Shaping a nanobody against a CVNH domain protein

The target is a CVNH domain-containing protein from a fungus of the order Hypocreales, and the binder is a nanobody (VHH) of 115 residues.

Target sequence: MKYSAIILSAGLVATAAAKDVSVCKGTGFTECIPITSAWTCDNLESKDGRPFVSGKVTSWGSCDIFSKSGCTGISNTVDTDGWSKFPFDVLSIRC

Starting nanobody: EVQLVESGGGLVQTGDSLRLSCAASGSTFSIKTMAWFRQAPGKQRELVARVSSRGTTAYADFAKVRFTISRDTAKQTVYLQMSSLRPEDTAVYYCAVSFGRLDYWGQGTQVTVSS

Folding the sequences together gives this model.
Amino acid sequence: MKYSAIILSAGLVATAAAKDVSVCKGTGFTECIPITSAWTCDNLESKDGRPFVSGKVTSWGSCDIFSKSGCTGISNTVDTDGWSKFPFDVLSIRC
Amino acid sequence: EVQLVESGGGLVQTGDSLRLSCAASGSTFSIKTMAWFRQAPGKQRELVARVSSRGTTAYADFAKVRFTISRDTAKQTVYLQMSSLRPEDTAVYYCAVSFGRLDYWGQGTQVTVSS
Repeated sequence: MKYSAIILSAGLVATAAAKDVSVCKGTGFTECIPITSAWTCDNLESKDGRPFVSGKVTSWGSCDIFSKSGCTGISNTVDTDGWSKFPFDVLSIRC
Repeated sequence: EVQLVESGGGLVQTGDSLRLSCAASGSTFSIKTMAWFRQAPGKQRELVARVSSRGTTAYADFAKVRFTISRDTAKQTVYLQMSSLRPEDTAVYYCAVSFGRLDYWGQGTQVTVSS
């Protein structure tokens, strides 16, 4: 994860890495499951059919959240402060 | 684009304190999280501490008591105050920032703690 670097200018290194995220079926970070997502799109599985309505990054950094599977539809970001209520039901994520 | 400049590393003795600094420049208004990581030889890079744009902090278990992260938003500078240093804290310490999904990293500053 942390061994790859792109030197874009003197002293600058940028990487992409897998991140841990908590996604929750209740607002205010209630009824949560942990997921790990990386640079490819991950569809979020809800075993009981209820949508994910809150969430936050639990490791560090930020991810993109999407209203439809396959990282399509409306998008926004989620970071370590998170959303106590997502701006839309989240069906996919890409970190 | 974000550029990071770390400073404050060095050789110290067990029990000493050390303060690391990292200044971010460039397109810094989108920076959400600033963090310190460390990597000892032959080990994976590990999170030490992070601080969000709202000031919310989190620490690795080994750092919770002895280390303090803080952030000066006006200067876009993140600090790591390290106290009661031990030989196992010897590592290259990297400052990192999140900008969207991308993580930007500094070159690292060596901290060496002798017994």

Numbering runs sequentially along each chain and follows no antibody scheme. The site includes the target's loop around Trp60, the nearby Asp79, Thr80 and Asp81, and residues toward both ends of its chain. All structures and binding effects here are computational predictions, with no experimental measurement behind them.

Each round makes one or two substitutions in the parent, the best nanobody so far, which stays in place unless a variant outranks it.

1. Is predicted binding unaffected by changing Ala35 to Met in CDR1 and Ser98 to Phe in CDR3? Both original residues lie against the target's Trp60, and Ser98 also meets its Gly61. No, binding is predicted to drop. The variant has no reliable docked arrangement, so its contacts cannot be read. Larger side chains may crowd the space Trp60 occupies, though either substitution could be responsible.

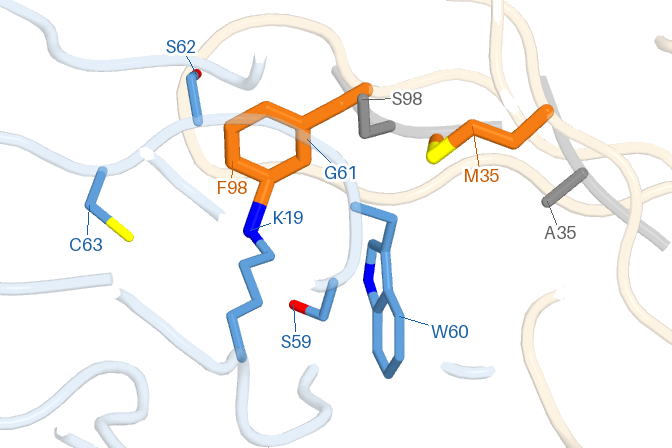
Ala35 to Met and Ser98 to Phe near the target's Trp60 and Gly61, with old side chains gray, new ones orange and target residues blue. The close-ups each come from a single predicted structure, whose polar contacts are dashed; the text counts only contacts that most of the models share.

2. Which is predicted to bind more strongly, the parent or a CDR2 variant with Arg54 to Lys and Thr56 to Arg? Arg54 forms a salt bridge with the target's Asp81, which Thr56 only grazes. Neither; the predictions look equivalent. Lys54 still rests on Asp81 but lacks the salt bridge, which Arg56 now supplies. The loss and gain plausibly cancel.

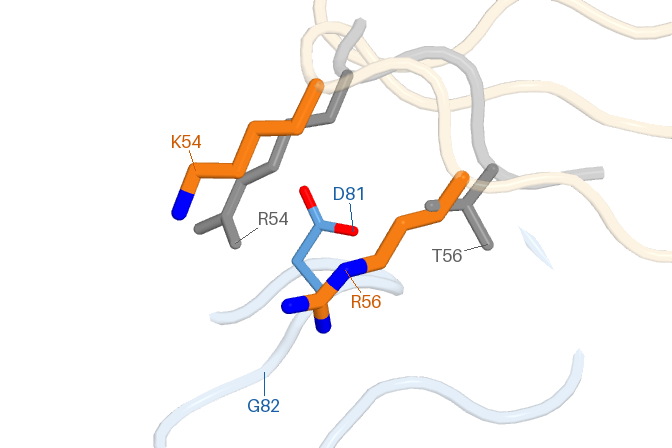
Arg54 to Lys and Thr56 to Arg beside the target's Asp81 and Gly82.

3. How does the nanobody fare with Thr33 to Ser and Ala35 to Phe? Both CDR1 residues sit against the target's Trp60. It is predicted to fare worse, and no dependable complex emerges. Serine removes only a methyl group while phenylalanine adds a whole ring, so crowding at position 35 is the likelier cause.

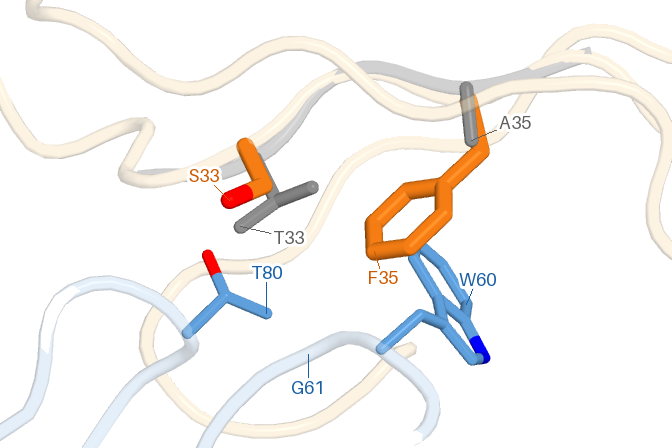
Thr33 to Ser and Ala35 to Phe, overlaid on the parent's pose, with the target's Trp60, Gly61 and Thr80.

4. Is modelled binding enhanced by Ala96 to Trp and Asp103 to Phe in CDR3? Both original residues touch the target's Trp60; Asp103 also makes a salt bridge to its Lys19 and a backbone hydrogen bond to its Thr15. No, predicted binding is diminished, and the placement becomes uncertain. Added bulk beside Trp60, the loss of a charge pair, or both could explain it.

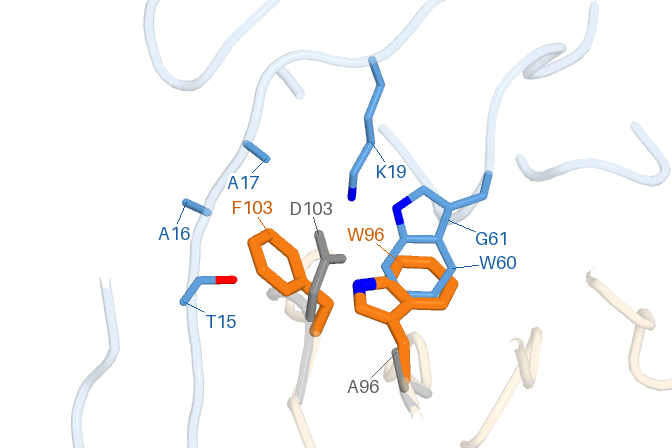
Ala96 to Trp and Asp103 to Phe, overlaid on the parent's pose, near the target's Thr15, Lys19 and Trp60.

5. Does Thr33 to Ser alone leave predicted binding unaffected? The threonine rests on the target's Trp60. Yes, computed binding is essentially unchanged. The pose shifts and Ser33 only brushes Trp60, so the methyl group seems dispensable. This points to Phe35 as the trouble in round 3.

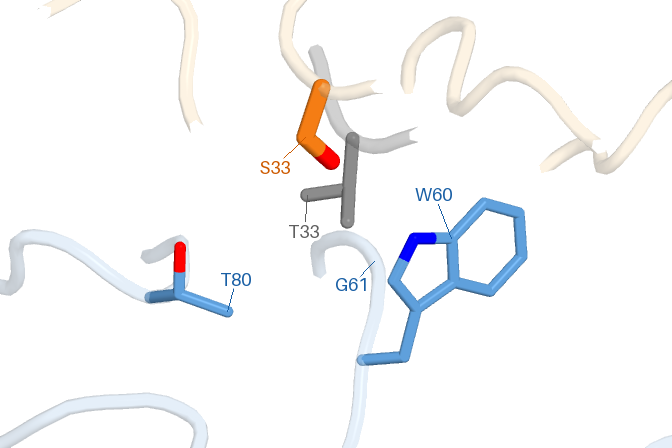
Thr33 to Ser beside the target's Trp60, Gly61 and Thr80.

6. Which ranks higher, the parent or a variant with Lys32 to His in CDR1 and Thr56 to Asn in CDR2? Lys32 hardly reaches the target's Ser62 and Asp79, and Thr56 hardly reaches its Asp81. The variant is predicted to bind more strongly and becomes the parent. His32 settles against Asp79 and Asn56 hydrogen bonds to Asp81, although the binder's Arg101 loses a backbone hydrogen bond to the target's Lys19. Both new side chains can donate hydrogen bonds, which probably suits this acidic loop, but their shares cannot be separated.

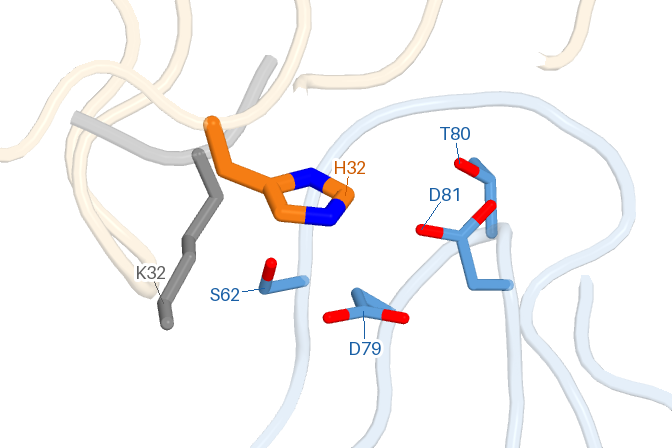
Lys32 to His near the target's Ser62, Asp79, Thr80 and Asp81.

7. How does a variant with Arg54 to Tyr and Ala96 to Pro compare? Arg54 pairs with the target's Asp81, and Ala96 touches its Trp60. It fares far worse in the prediction, with no trustworthy pose. Tyrosine cannot form the salt bridge, and proline may distort the backbone at the base of CDR3.

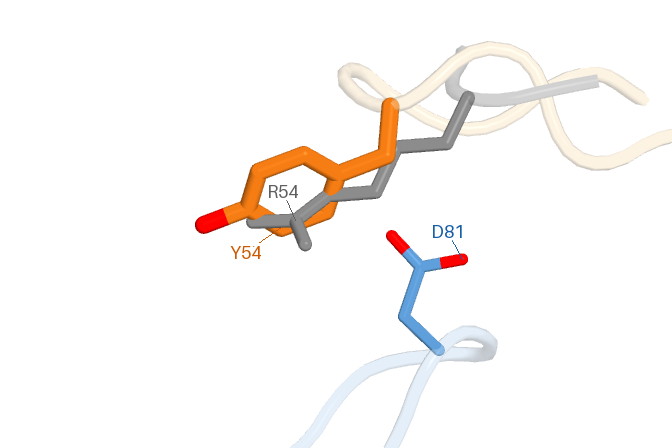
Arg54 to Tyr beside the target's Asp81.

8. Is computed binding enhanced by Ala96 to Pro alone? The alanine's methyl group lies against the target's Trp60. No, binding is predicted to weaken, again without a reliable pose. Proline restricts the backbone and removes its amide hydrogen, which may disturb the surface holding Trp60. The drop is smaller than in round 7, suggesting that Tyr54 adds a penalty there.

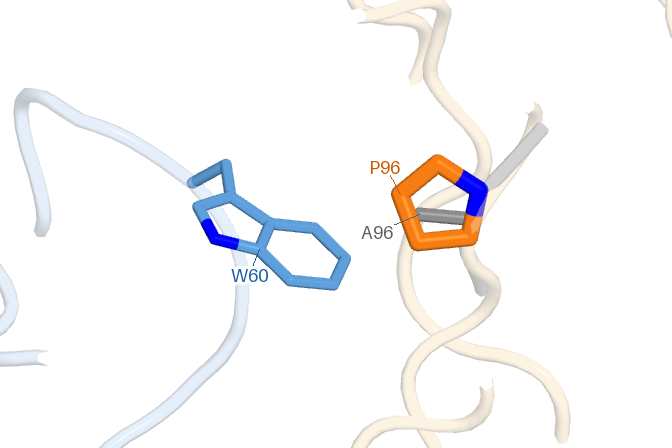
Ala96 to Pro, overlaid on the parent's pose, beside the target's Trp60.

9. Is modelled binding unaffected by Thr33 to Asp in CDR1 and Arg101 to Trp in CDR3? In this parent, Thr33 only skims the target's Trp60, Gly61 and Thr80. Arg101 contacts the target's Cys63 and Cys95 and forms a salt bridge with its Asp64, but sits close to its positive Arg94. No, predicted binding rises greatly, and both substitutions are carried forward. In a shifted pose, Asp33 presses against Trp60 and hydrogen bonds to Thr80 and the Gly61 backbone, despite the target's negative Asp79 nearby. Trp101 lies against the target's Ala16, Trp39, Asp64, Arg94 and Cys95. The binder's Arg54 trades its salt bridge to Asp81 for a backbone hydrogen bond. New hydrogen bonds, broad aromatic packing and relief of repulsion from Arg94 may all contribute; neither substitution is tested alone.

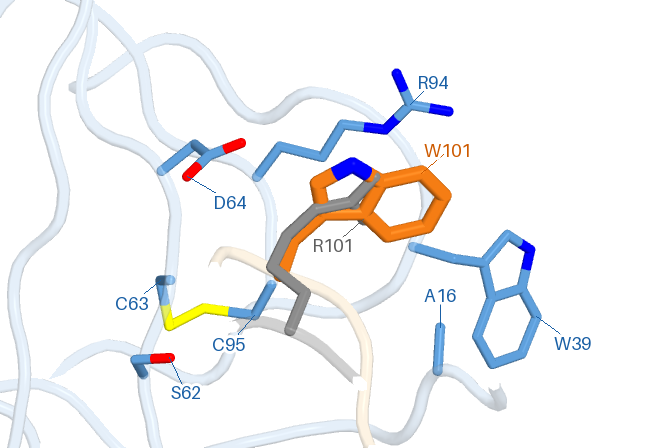
Arg101 to Trp among the target's Ala16, Trp39, Asp64, Arg94 and Cys95.

10. Which is predicted to bind more strongly, the parent or a variant with Arg54 to Tyr and Asp103 to Trp? Arg54 holds the target's Asp81 through packing and a backbone hydrogen bond, while Asp103 engages its Thr15, Lys19 and Trp60. The parent leads by a wide predicted margin. The variant finds no convincing placement. As in round 4, an aromatic ring at 103 removes the charge partner of Lys19, but Tyr54 may share the blame.

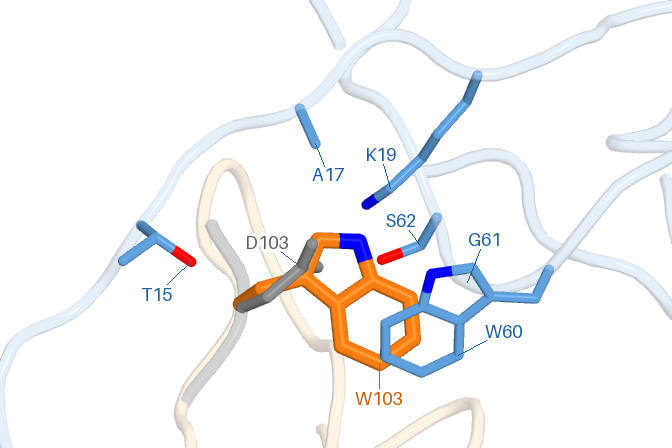
Asp103 to Trp, overlaid on the parent's pose, near the target's Thr15, Lys19 and Trp60.

11. How does Ser53 to Arg in CDR2 fare? The serine makes only glancing contact with the target's Asp81. It is predicted to fare better and becomes the parent. Arg53 itself merely brushes the target's Asp79 and Asp81, while elsewhere the binder's Glu1 gains a hydrogen bond to the target's Ser9 and Trp101 reaches the target's Ile6. Longer-range attraction to the two aspartates may help, though direct contacts at 53 do not explain the gain.

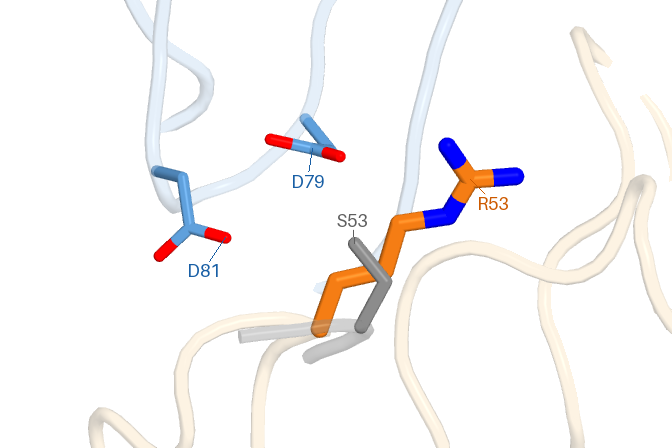
Ser53 to Arg near the target's Asp79 and Asp81.

12. Is predicted binding enhanced by Ser98 to Met? This CDR3 serine fits against the target's Trp60, Gly61 and Ser62 and hydrogen bonds to the last. No, computed binding is sharply diminished, and no credible pose remains. Methionine lacks the hydroxyl and is probably too large for this spot, consistent with the result for the Phe98 variant in round 1.

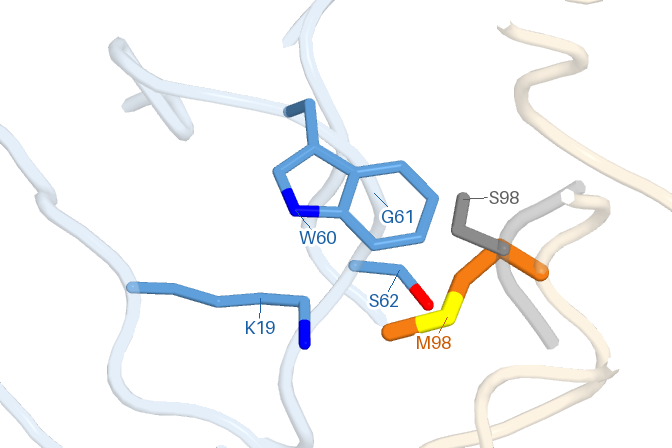
Ser98 to Met beside the target's Lys19, Trp60, Gly61 and Ser62.

13. Does Ser30 to Arg leave computed binding unaffected? This CDR1 serine has no lasting contact with the target. Yes, the prediction is essentially the same. Arg30 finds no steady partner either, so its charge seems too remote to matter.

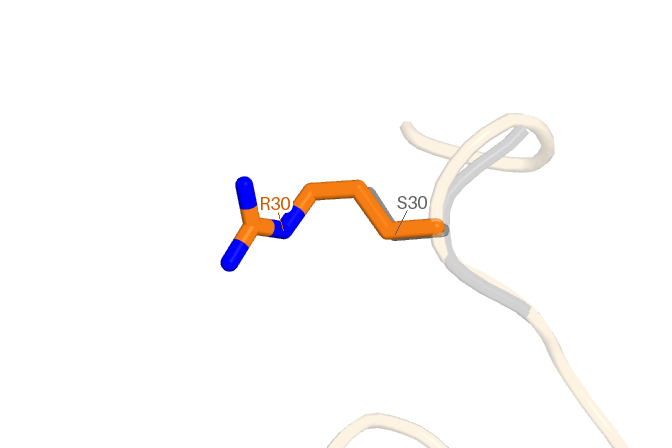
Ser30 to Arg, with no target residue close enough to be drawn.

14. Which ranks higher, the parent or Arg53 to His? The arginine lies at the fringe of the target's Asp79 and Asp81. The parent is predicted to bind more strongly. His53 does hydrogen bond to Asp79, and the binder's Ser98 gains hydrogen bonds too, but the pose shifts: Glu1 loses the target's Ser9 and Leu12, and Trp101 loses its Ile6. Histidine, like serine, is mostly uncharged, so positive charge may be what counts here. Extra hydrogen bonds need not improve a design.

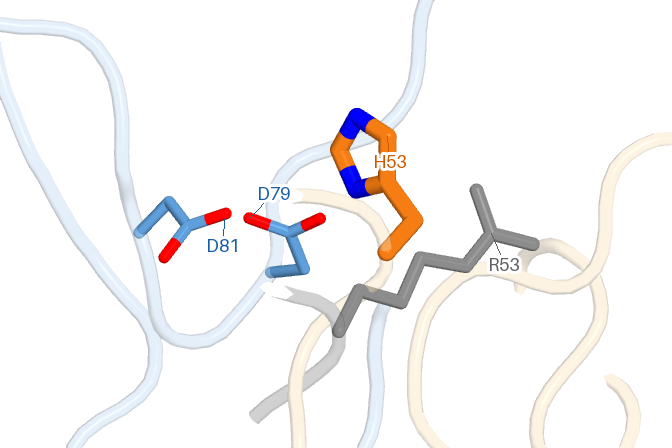
Arg53 to His near the target's Asp79 and Asp81.

15. How does the nanobody fare with Ser30 to Arg and Phe99 to Ile? Ser30 stays clear of the target, and Phe99 in CDR3 only grazes the target's Ser62. It fares about equally in the prediction. Arg30 remains unpartnered and Ile99 keeps the same faint contact, although the binder's Glu1 loses its hydrogen bond to the target's Ser9. Neither position appears to contribute much.

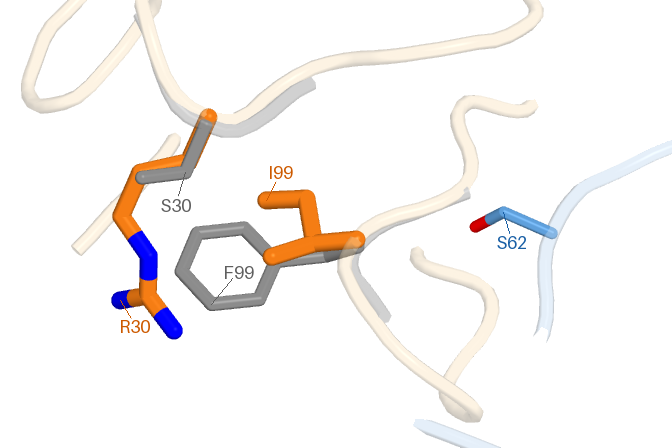
Ser30 to Arg and Phe99 to Ile, with the target's Ser62.

16. Is modelled binding enhanced by Phe99 to His? The phenylalanine scarcely meets the target's Ser62. No, predicted binding is essentially unaltered. His99 is just as peripheral, and the binder's Ser98 loses its packing against Ser62 at no evident cost. Position 99 seems to accept quite different side chains because it is so little engaged.

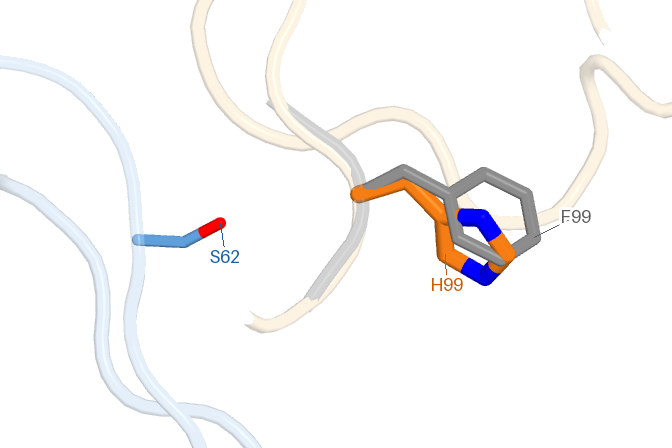
Phe99 to His near the target's Ser62.

17. Is computed binding unaffected by His32 to Lys in CDR1 and Ser52 to Tyr in CDR2? His32 now contacts the target's Ser62, Thr77 and Asp79, hydrogen bonding to the last, while Ser52 hydrogen bonds to the target's Asp81. No, binding is predicted to drop steeply, leaving no dependable pose. Lysine may not reproduce the ring's fit, and tyrosine may be too bulky beside Asp81; the paired change cannot distinguish these causes.

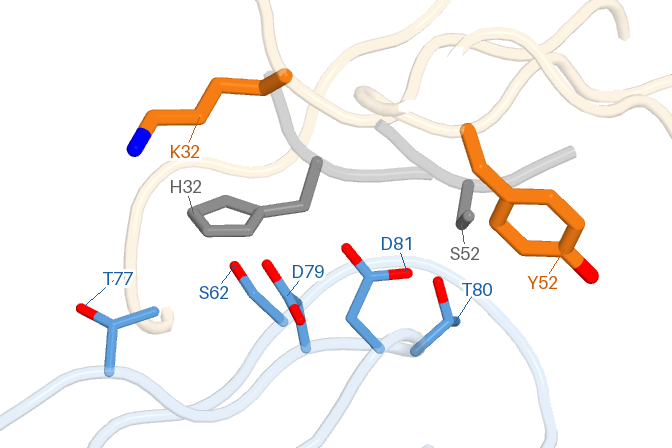
His32 to Lys and Ser52 to Tyr near the target's Ser62, Thr77, Asp79 and Asp81.

The best design overall comes from round 11 and carries Lys32 to His, Thr33 to Asp, Ser53 to Arg, Thr56 to Asn and Arg101 to Trp. It is predicted to bind far better than the starting nanobody, with a confidently modelled interface.

Final nanobody: EVQLVESGGGLVQTGDSLRLSCAASGSTFSIHDMAWFRQAPGKQRELVARVSRRGNTAYADFAKVRFTISRDTAKQTVYLQMSSLRPEDTAVYYCAVSFGWLDYWGQGTQVTVSS

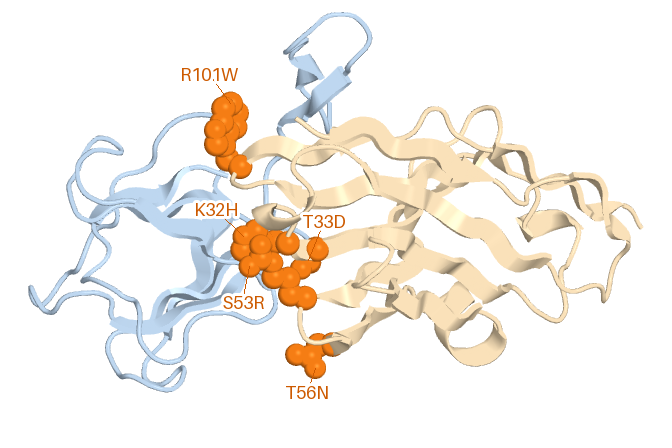
The whole final complex, with the target pale blue, the binder pale orange and side chains that differ from the start as orange spheres.

The predictions favor a binder that cradles the target's Trp60 with small side chains, Ala35, Ala96 and Ser98, supported by the framework's Phe37 and by Arg50. Asp33 adds hydrogen bonds at the rim. Along the target's Asp79 and Asp81, they favor hydrogen-bond donors, His32, Ser52 and Asn56, with arginines at 53 and 54. In CDR3, the favored design sets a broad aromatic side chain, Trp101, against the target's Trp39 and Arg94, and keeps the acidic Asp103 paired with the target's Lys19. The binder's Leu102, Tyr104 and Trp105 cover the target's N-terminal stretch. Several of these preferences rest on paired substitutions or on modelled contacts alone.

The binder's positions 30 and 99 appear tolerant but offer no gain. The predictions argue most clearly against bulk at 35 or 98, proline at 96 and histidine at 53, and, less directly, against large aromatic side chains at 52, 54, 96 or 103.